The target is peptidyl-tRNA hydrolase from Sulfolobus acidocaldarius.

Target sequence: MKMAVLVRTDLDMGKGKIAAQVAHAAVSLVLEIVQKRSKAEWKEWLEMWINQGQPKIVLKVKNLDELLEKYNKALQSGLPATIIQDAGKTQIEPGTITCAGIGPGPEEMIDNITGDLKLL

Starting nanobody, numbered sequentially along its chain: DVQLVESGGGLVQAGGSLRLSCAASGFTFSDYYLYWGRQAPGKGREWVSGINWGGSEKAYASSVKGRFTISRDNAKNTLYLQMNNLKPEDTALYYCAKIELYYYGNSVYWGQGTQVTVSS

Co-folded model of the target and the binder:
């Protein structure tokens, strides 16, 4: 089981902001899955992932096209997925999508979507 | 009550053009990321294009980039998809969607859809 977080590299975000956005994505995924209405399969994957030490990878996407295409493919594959907006300061517009979280889920399913992406 | 009502679909020959509209009500239109999806017969839903709340960031699936243009008019609460150089592969039920973003997950709301049929 693993979780992948996809980070846009076209936004010129500083290290601290990237770290905060990645943390937000991980928290949002877990909170979505623990909801009563979420799939029992997602809850099983979350439990397994926790027992395996919560392995996470952070990957680059080059722009919003790639981020959203990967995010939507994850949803269509039946994986937990979320997108994260920034409140917007400095040089990026408020409501800018900065990253997407995928999983936790089976490594093969995650790799089918993200296997062509490089580590941040 | 959230409503998304698509229109502008129809039958068109390959190489032709259509413009889809999505009339929105029941929410503050300008606060949301919006997108178009499609579903071909016997296939899963596919993300087509998305646009941020201000309209400054637009994203496209690789299959439609360069042929389709997403836009929005926040004064009219309307989302648009200009589809040019249509191909038989573009035949699908097209629907608009909004993303609900929460600190603990997100949800997608869908319209009923409008049929686009591209004949060769």

All structures and outcomes here are computed predictions about the binding interface, not measurements.

Step 1. Glu57, in the binder's CDR2, forms a salt bridge with the target's Arg8 and rests against its Leu64. What does E57L do?

Result: Predicted binding is greatly reduced, and the binder can no longer be placed reliably on the target. Leucine cannot pair with the arginine's positive charge, which suggests that the salt bridge is an important anchor. The starting design remains the reference, the best so far against which each change is judged.

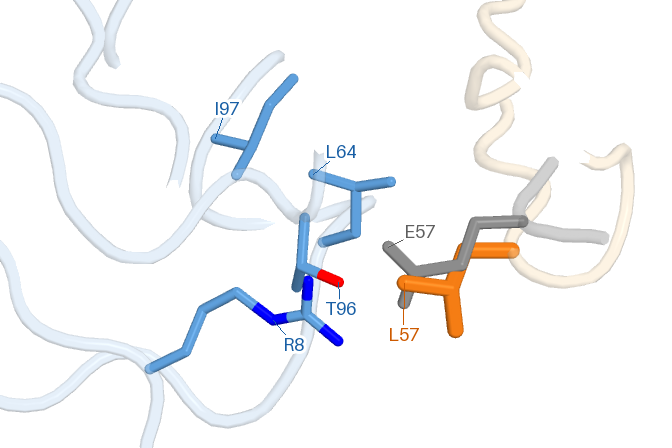
E57L, with the old side chain in gray, the new one in orange, and target residues Arg8, Leu64, Thr96 and Ile97 in blue. Dashes in these pictures mark polar contacts in a single prediction; the text follows the consensus of the predictions, so the two can differ.

Step 2. Leu101, in the binder's CDR3, lies against Ile83 and Gln85 on a target strand. How does L101F compare?

Result: The variant is predicted to bind far better and becomes the reference. Phe101 keeps both contacts and also reaches the target's Ile97. Some hydrogen bonds shift elsewhere, but the likeliest reason is that the larger ring covers this mostly nonpolar patch more fully.

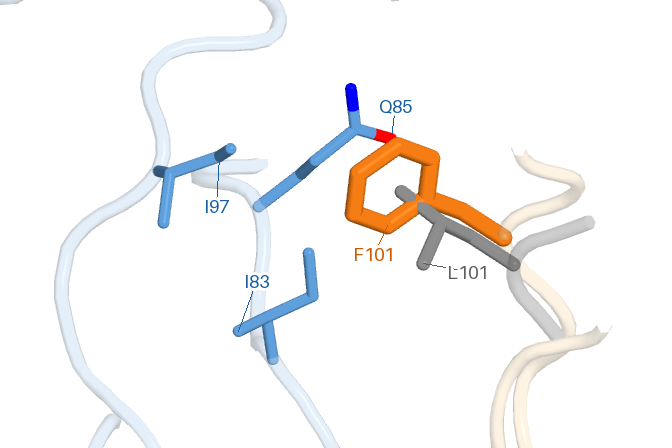
L101F with target residues Ile83, Gln85 and Ile97.

Step 3. The binder's Val108, in CDR3, has no consistent contact with the target. What follows from V108F?

Result: Predicted binding is improved, and the change is carried forward. Phe108 meets Tyr71 on a target helix, probably adding an aromatic contact across a gap that valine is too short to span.

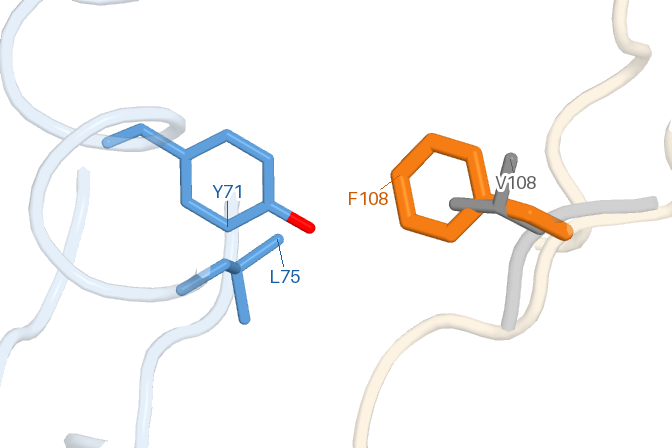
V108F with target residues Tyr71 and Leu75.

Step 4. Next door in CDR3, the binder's Ser107 also lacks a steady partner. What is the effect of S107E?

Result: Predicted binding is essentially unchanged, so the reference keeps serine. Glu107 forms a salt bridge with the target's Lys36, and CDR2 gains contacts, but the binder's Tyr103 lets go of target residues Ser28 and Leu31. These gains and losses may cancel, and a charge pair open to water often adds little.

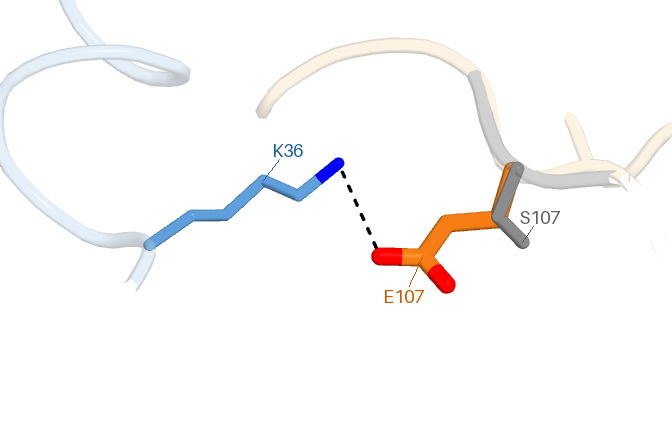
S107E with target residue Lys36.

Step 5. The binder's Tyr103, in CDR3, touches the target's Leu31 and hydrogen-bonds through its backbone to the target's Ser28. How does Y103L fare?

Result: It is predicted to bind about as well as the reference and is not kept. Leu103 preserves both interactions, while the binder's Tyr104 trades its contact with target Leu31 for a backbone hydrogen bond to target Gln35. The ring at 103 appears dispensable.

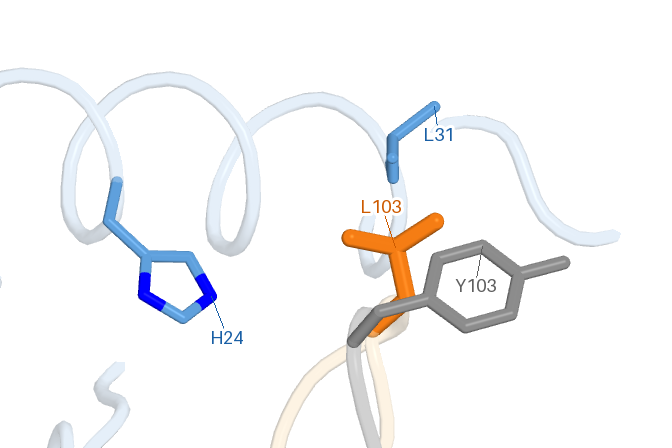
Y103L with target residues His24 and Leu31.

Step 6. Ser56, in the binder's CDR2, hydrogen-bonds to Glu93 in a target loop. What happens with S56R?

Result: Predicted binding stays about level, and the reference stands. Arg56 makes a salt bridge with the same glutamate, and the binder's Trp53 picks up the target's Gln85. One polar link replaces another, and the cost of ordering a long side chain may offset the added attraction.

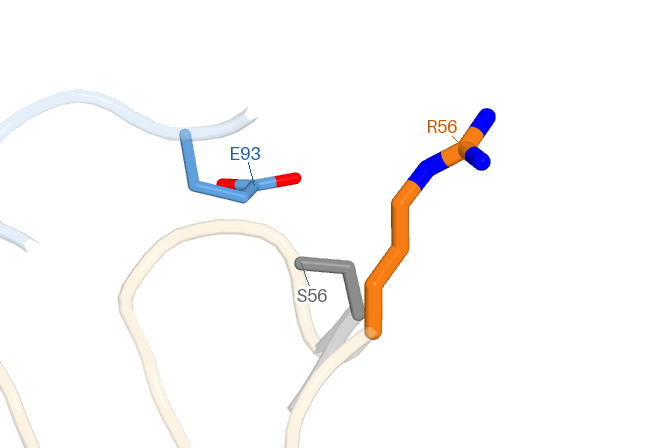
S56R with target residue Glu93.

Step 7. In the reference, the binder's Tyr33, in CDR1, sits against the target's Ile97. What does removing its hydroxyl with Y33F do?

Result: This design is predicted to bind better and takes over as the reference. Phe33 touches the target's Leu64 as well as Ile97, and a hydrogen bond to target Glu69 passes from the binder's Ser62 to its Trp47. A wholly nonpolar ring probably suits the leucine and isoleucine better than one bearing a hydroxyl.

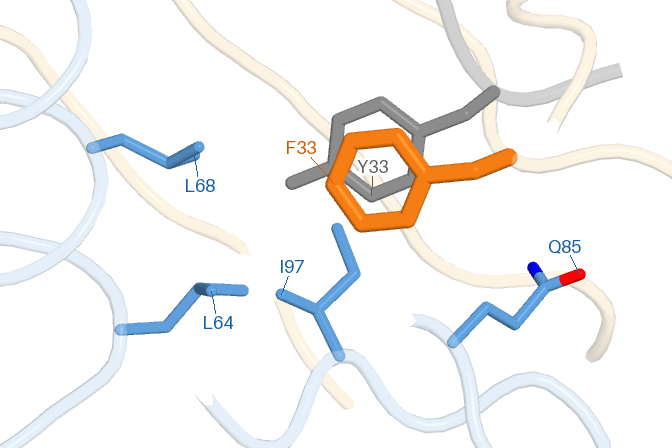
Y33F with target residues Leu64, Leu68, Gln85 and Ile97.

Step 8. The binder's Ala59, in CDR2, contacts Leu64 on a target helix. How does A59Y compare?

Result: Predicted binding falls sharply, with no dependable arrangement of the complex, and alanine stays. A likely reading is that this position lies too close to the helix to accommodate a tyrosine ring.

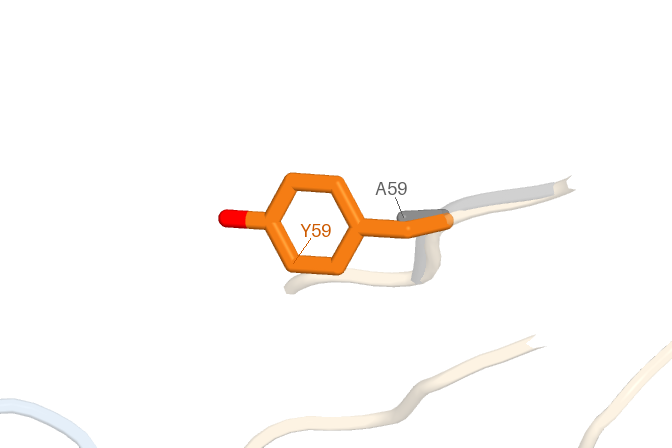
A59Y, with the old binder laid onto the new pose.

Step 9. Asn106, in the binder's CDR3, hydrogen-bonds to the target's Tyr71 and Thr82 and to the backbone of its Ile83. What comes of N106L?

Result: The variant is predicted to bind worse and is set aside. Leu106 lies against Thr82 and Ile83, and its backbone bonds to the target's Lys36, but asparagine's hydrogen bonds are gone and several other contacts shift. Leucine is similar in size, so the site seems to need the amide's polar groups.

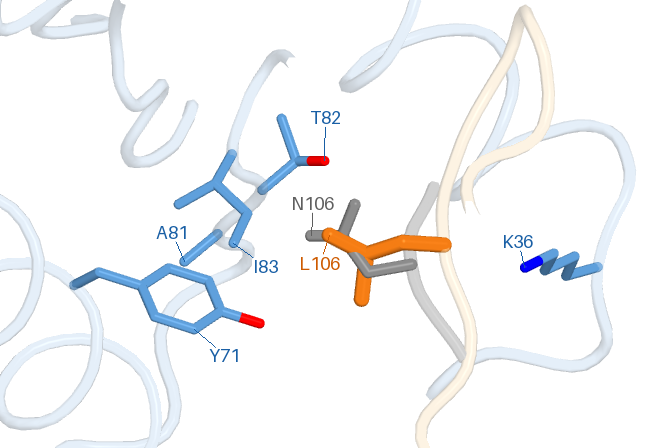
N106L with target residues Lys36, Tyr71, Thr82 and Ile83.

Step 10. The backbone of the binder's Gly105, in CDR3, hydrogen-bonds to the target's Ser28. What does G105N do?

Result: Predicted binding is reduced, so glycine is retained. Asn105 touches the target's Glu32, but the bond to Ser28 disappears, as does the one between binder Asn106 and target Tyr71. Contacts gained elsewhere do not compensate. Glycine may permit a loop shape that a side chain disturbs.

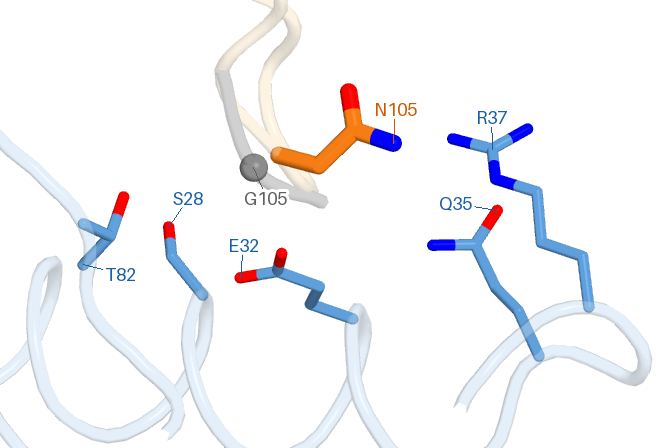
G105N with target residues Ser28, Glu32, Gln35, Arg37 and Thr82.

Step 11. The binder's Tyr104, also in CDR3, leans on the target's Leu31 and Lys36. How does Y104V fare?

Result: It is predicted to bind worse, leaving the reference as it is. Val104 touches the same residues and adds a backbone hydrogen bond to Lys36. Among shifts elsewhere, the binder's Tyr103 loses target Leu31. The contacts give no clear explanation, though valine may simply cover less surface than the ring.

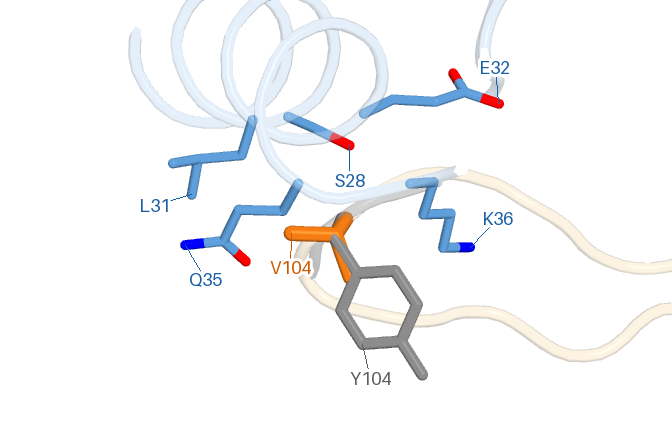
Y104V with target residues Ser28, Leu31, Glu32, Gln35 and Lys36.

Step 12. A59M puts a flexible, unbranched side chain where the binder's Ala59 meets the target's Leu64. What is the effect?

Result: Predicted binding is much reduced, and the change is dropped. No trustworthy binding position emerges. As with tyrosine, bulk is the probable obstacle, and flexibility does not seem to relieve it.

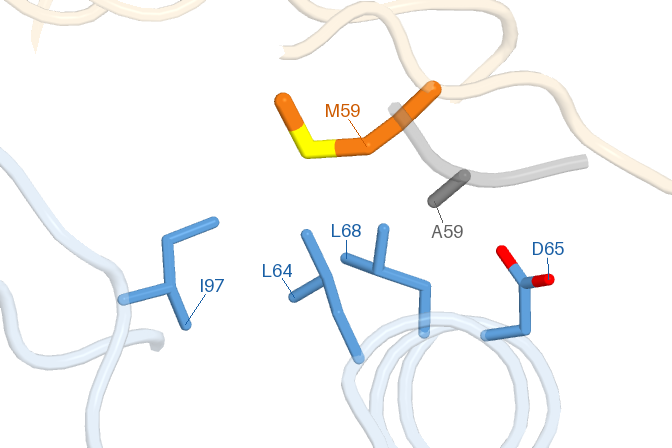
A59M with target residues Leu64, Asp65, Leu68 and Ile97.

Step 13. Lys58, in the binder's CDR2, only grazes the target's Asp65. What happens with K58Y?

Result: The design is predicted to bind slightly worse, so lysine remains. Tyr58 makes only glancing contact with target Leu64 and Asp65, while the binder's Glu57 no longer rests on Leu64. The ring seems to add little and may unsettle its neighbor.

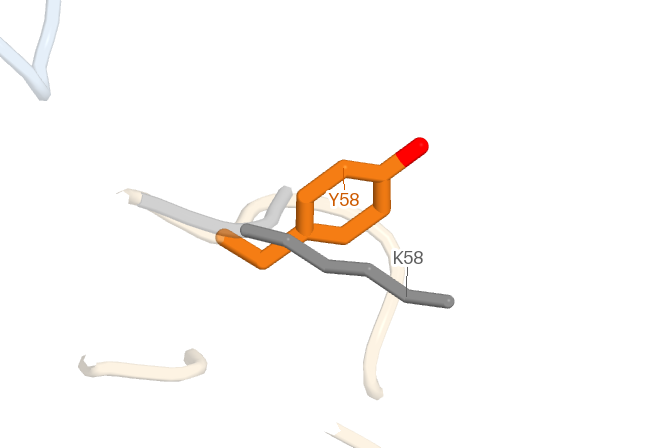
Close-up of K58Y.

Step 14. The binder's Tyr103 has a backbone hydrogen bond to the target's Ser28 and a contact with its Leu31. How does Y103M compare?

Result: There is little difference in predicted binding, and the reference holds. Met103 keeps the backbone bond but not the Leu31 contact. The binder's Gly105 loses its own bond to Ser28, while other contacts appear, including one from binder Tyr104 to target Gln35. Together with Y103L, this suggests that the backbone matters more than the side chain here.

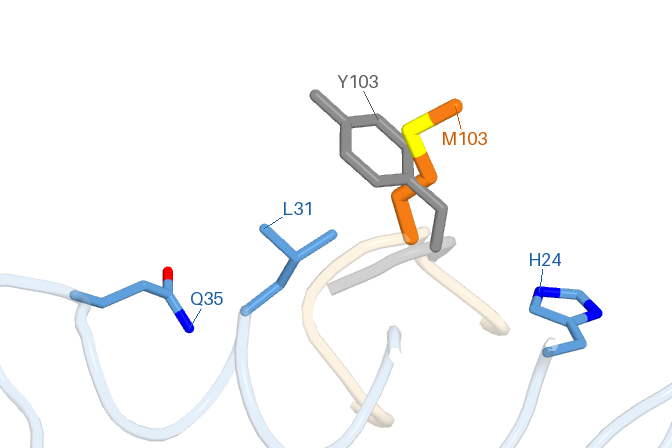
Y103M with target residues His24, Leu31 and Gln35.

Step 15. A59V places a short, branched side chain at the binder's Ala59, beside the target's Leu64. What follows?

Result: The variant is predicted to bind far worse and is not adopted. Val59 touches target Leu64, Asp65 and Leu68, and some hydrogen bonds form elsewhere. However, the binder's Phe33, Tyr35 and Trp47 lose their respective contacts with target Leu64, Asn72 and Leu68. Even modest bulk apparently wedges the binder away from this helix, consistent with tyrosine and methionine.

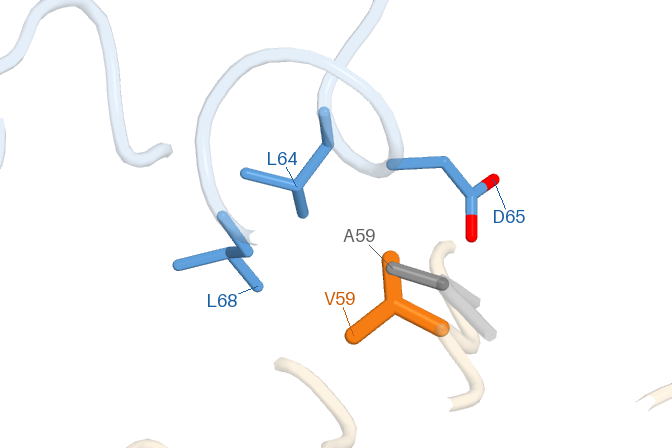
A59V with target residues Leu64, Asp65 and Leu68.

Step 16. The binder's Trp53, in CDR2, lies against the target's Gln85, Pro94 and Gly95. What does W53P do?

Result: Predicted binding is slightly improved, and this becomes the reference. Pro53 merely brushes Gly95, so the contacts do not explain the gain. Proline might steady the CDR2 loop in a suitable shape.

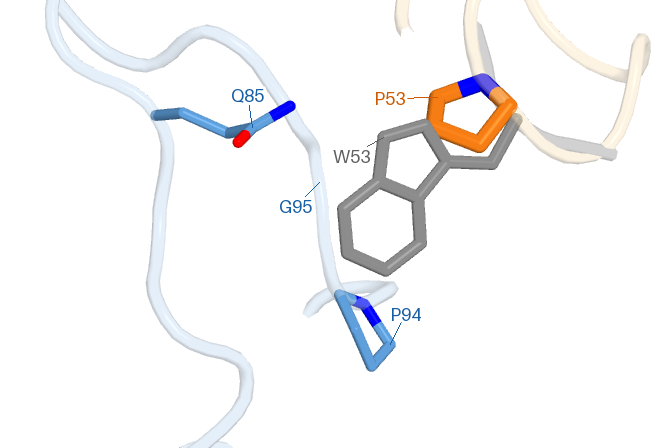
W53P with target residues Gln85, Pro94 and Gly95.

The best design of the series carries Y33F+W53P+L101F+V108F. It is predicted to bind far better than the start, and its interface is modelled with confidence.

Final sequence: DVQLVESGGGLVQAGGSLRLSCAASGFTFSDYFLYWGRQAPGKGREWVSGINPGGSEKAYASSVKGRFTISRDNAKNTLYLQMNNLKPEDTALYYCAKIEFYYYGNSFYWGQGTQVTVSS

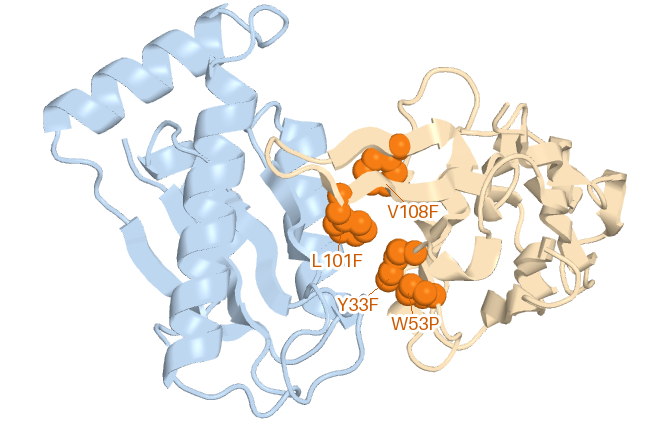
The whole final complex, with the target in pale blue, the binder in pale orange and the side chains that differ from the start as orange spheres.

Against this target, the predictions favor phenylalanine where the binder meets nonpolar surface. The largest gain is at binder position 101, over target Ile83, Gln85 and Ile97. Others come at 33, against target Leu64 and Ile97, and at 108, against target Tyr71. At binder position 104, near target Leu31, tyrosine is preferred to valine.

They also favor particular polar anchors: binder Glu57 opposite target Arg8, and binder Asn106 bonded to target Tyr71, Thr82 and Ile83. Leucine at either position reduces predicted binding. The binder's Tyr35, Trp47, Tyr60 and Lys65 hold the target helix from Asp65 to Asn72 in the model, although no step tests them.

The predictions argue against enlarging the binder's Gly105 and, above all, its Ala59, where even valine is costly. At binder position 53, proline does slightly better than a bulky tryptophan, and at 58, tyrosine does slightly worse than lysine. Position 103 accepts tyrosine, leucine or methionine alike, and new salt bridges from 56 or 107 bring no predicted benefit.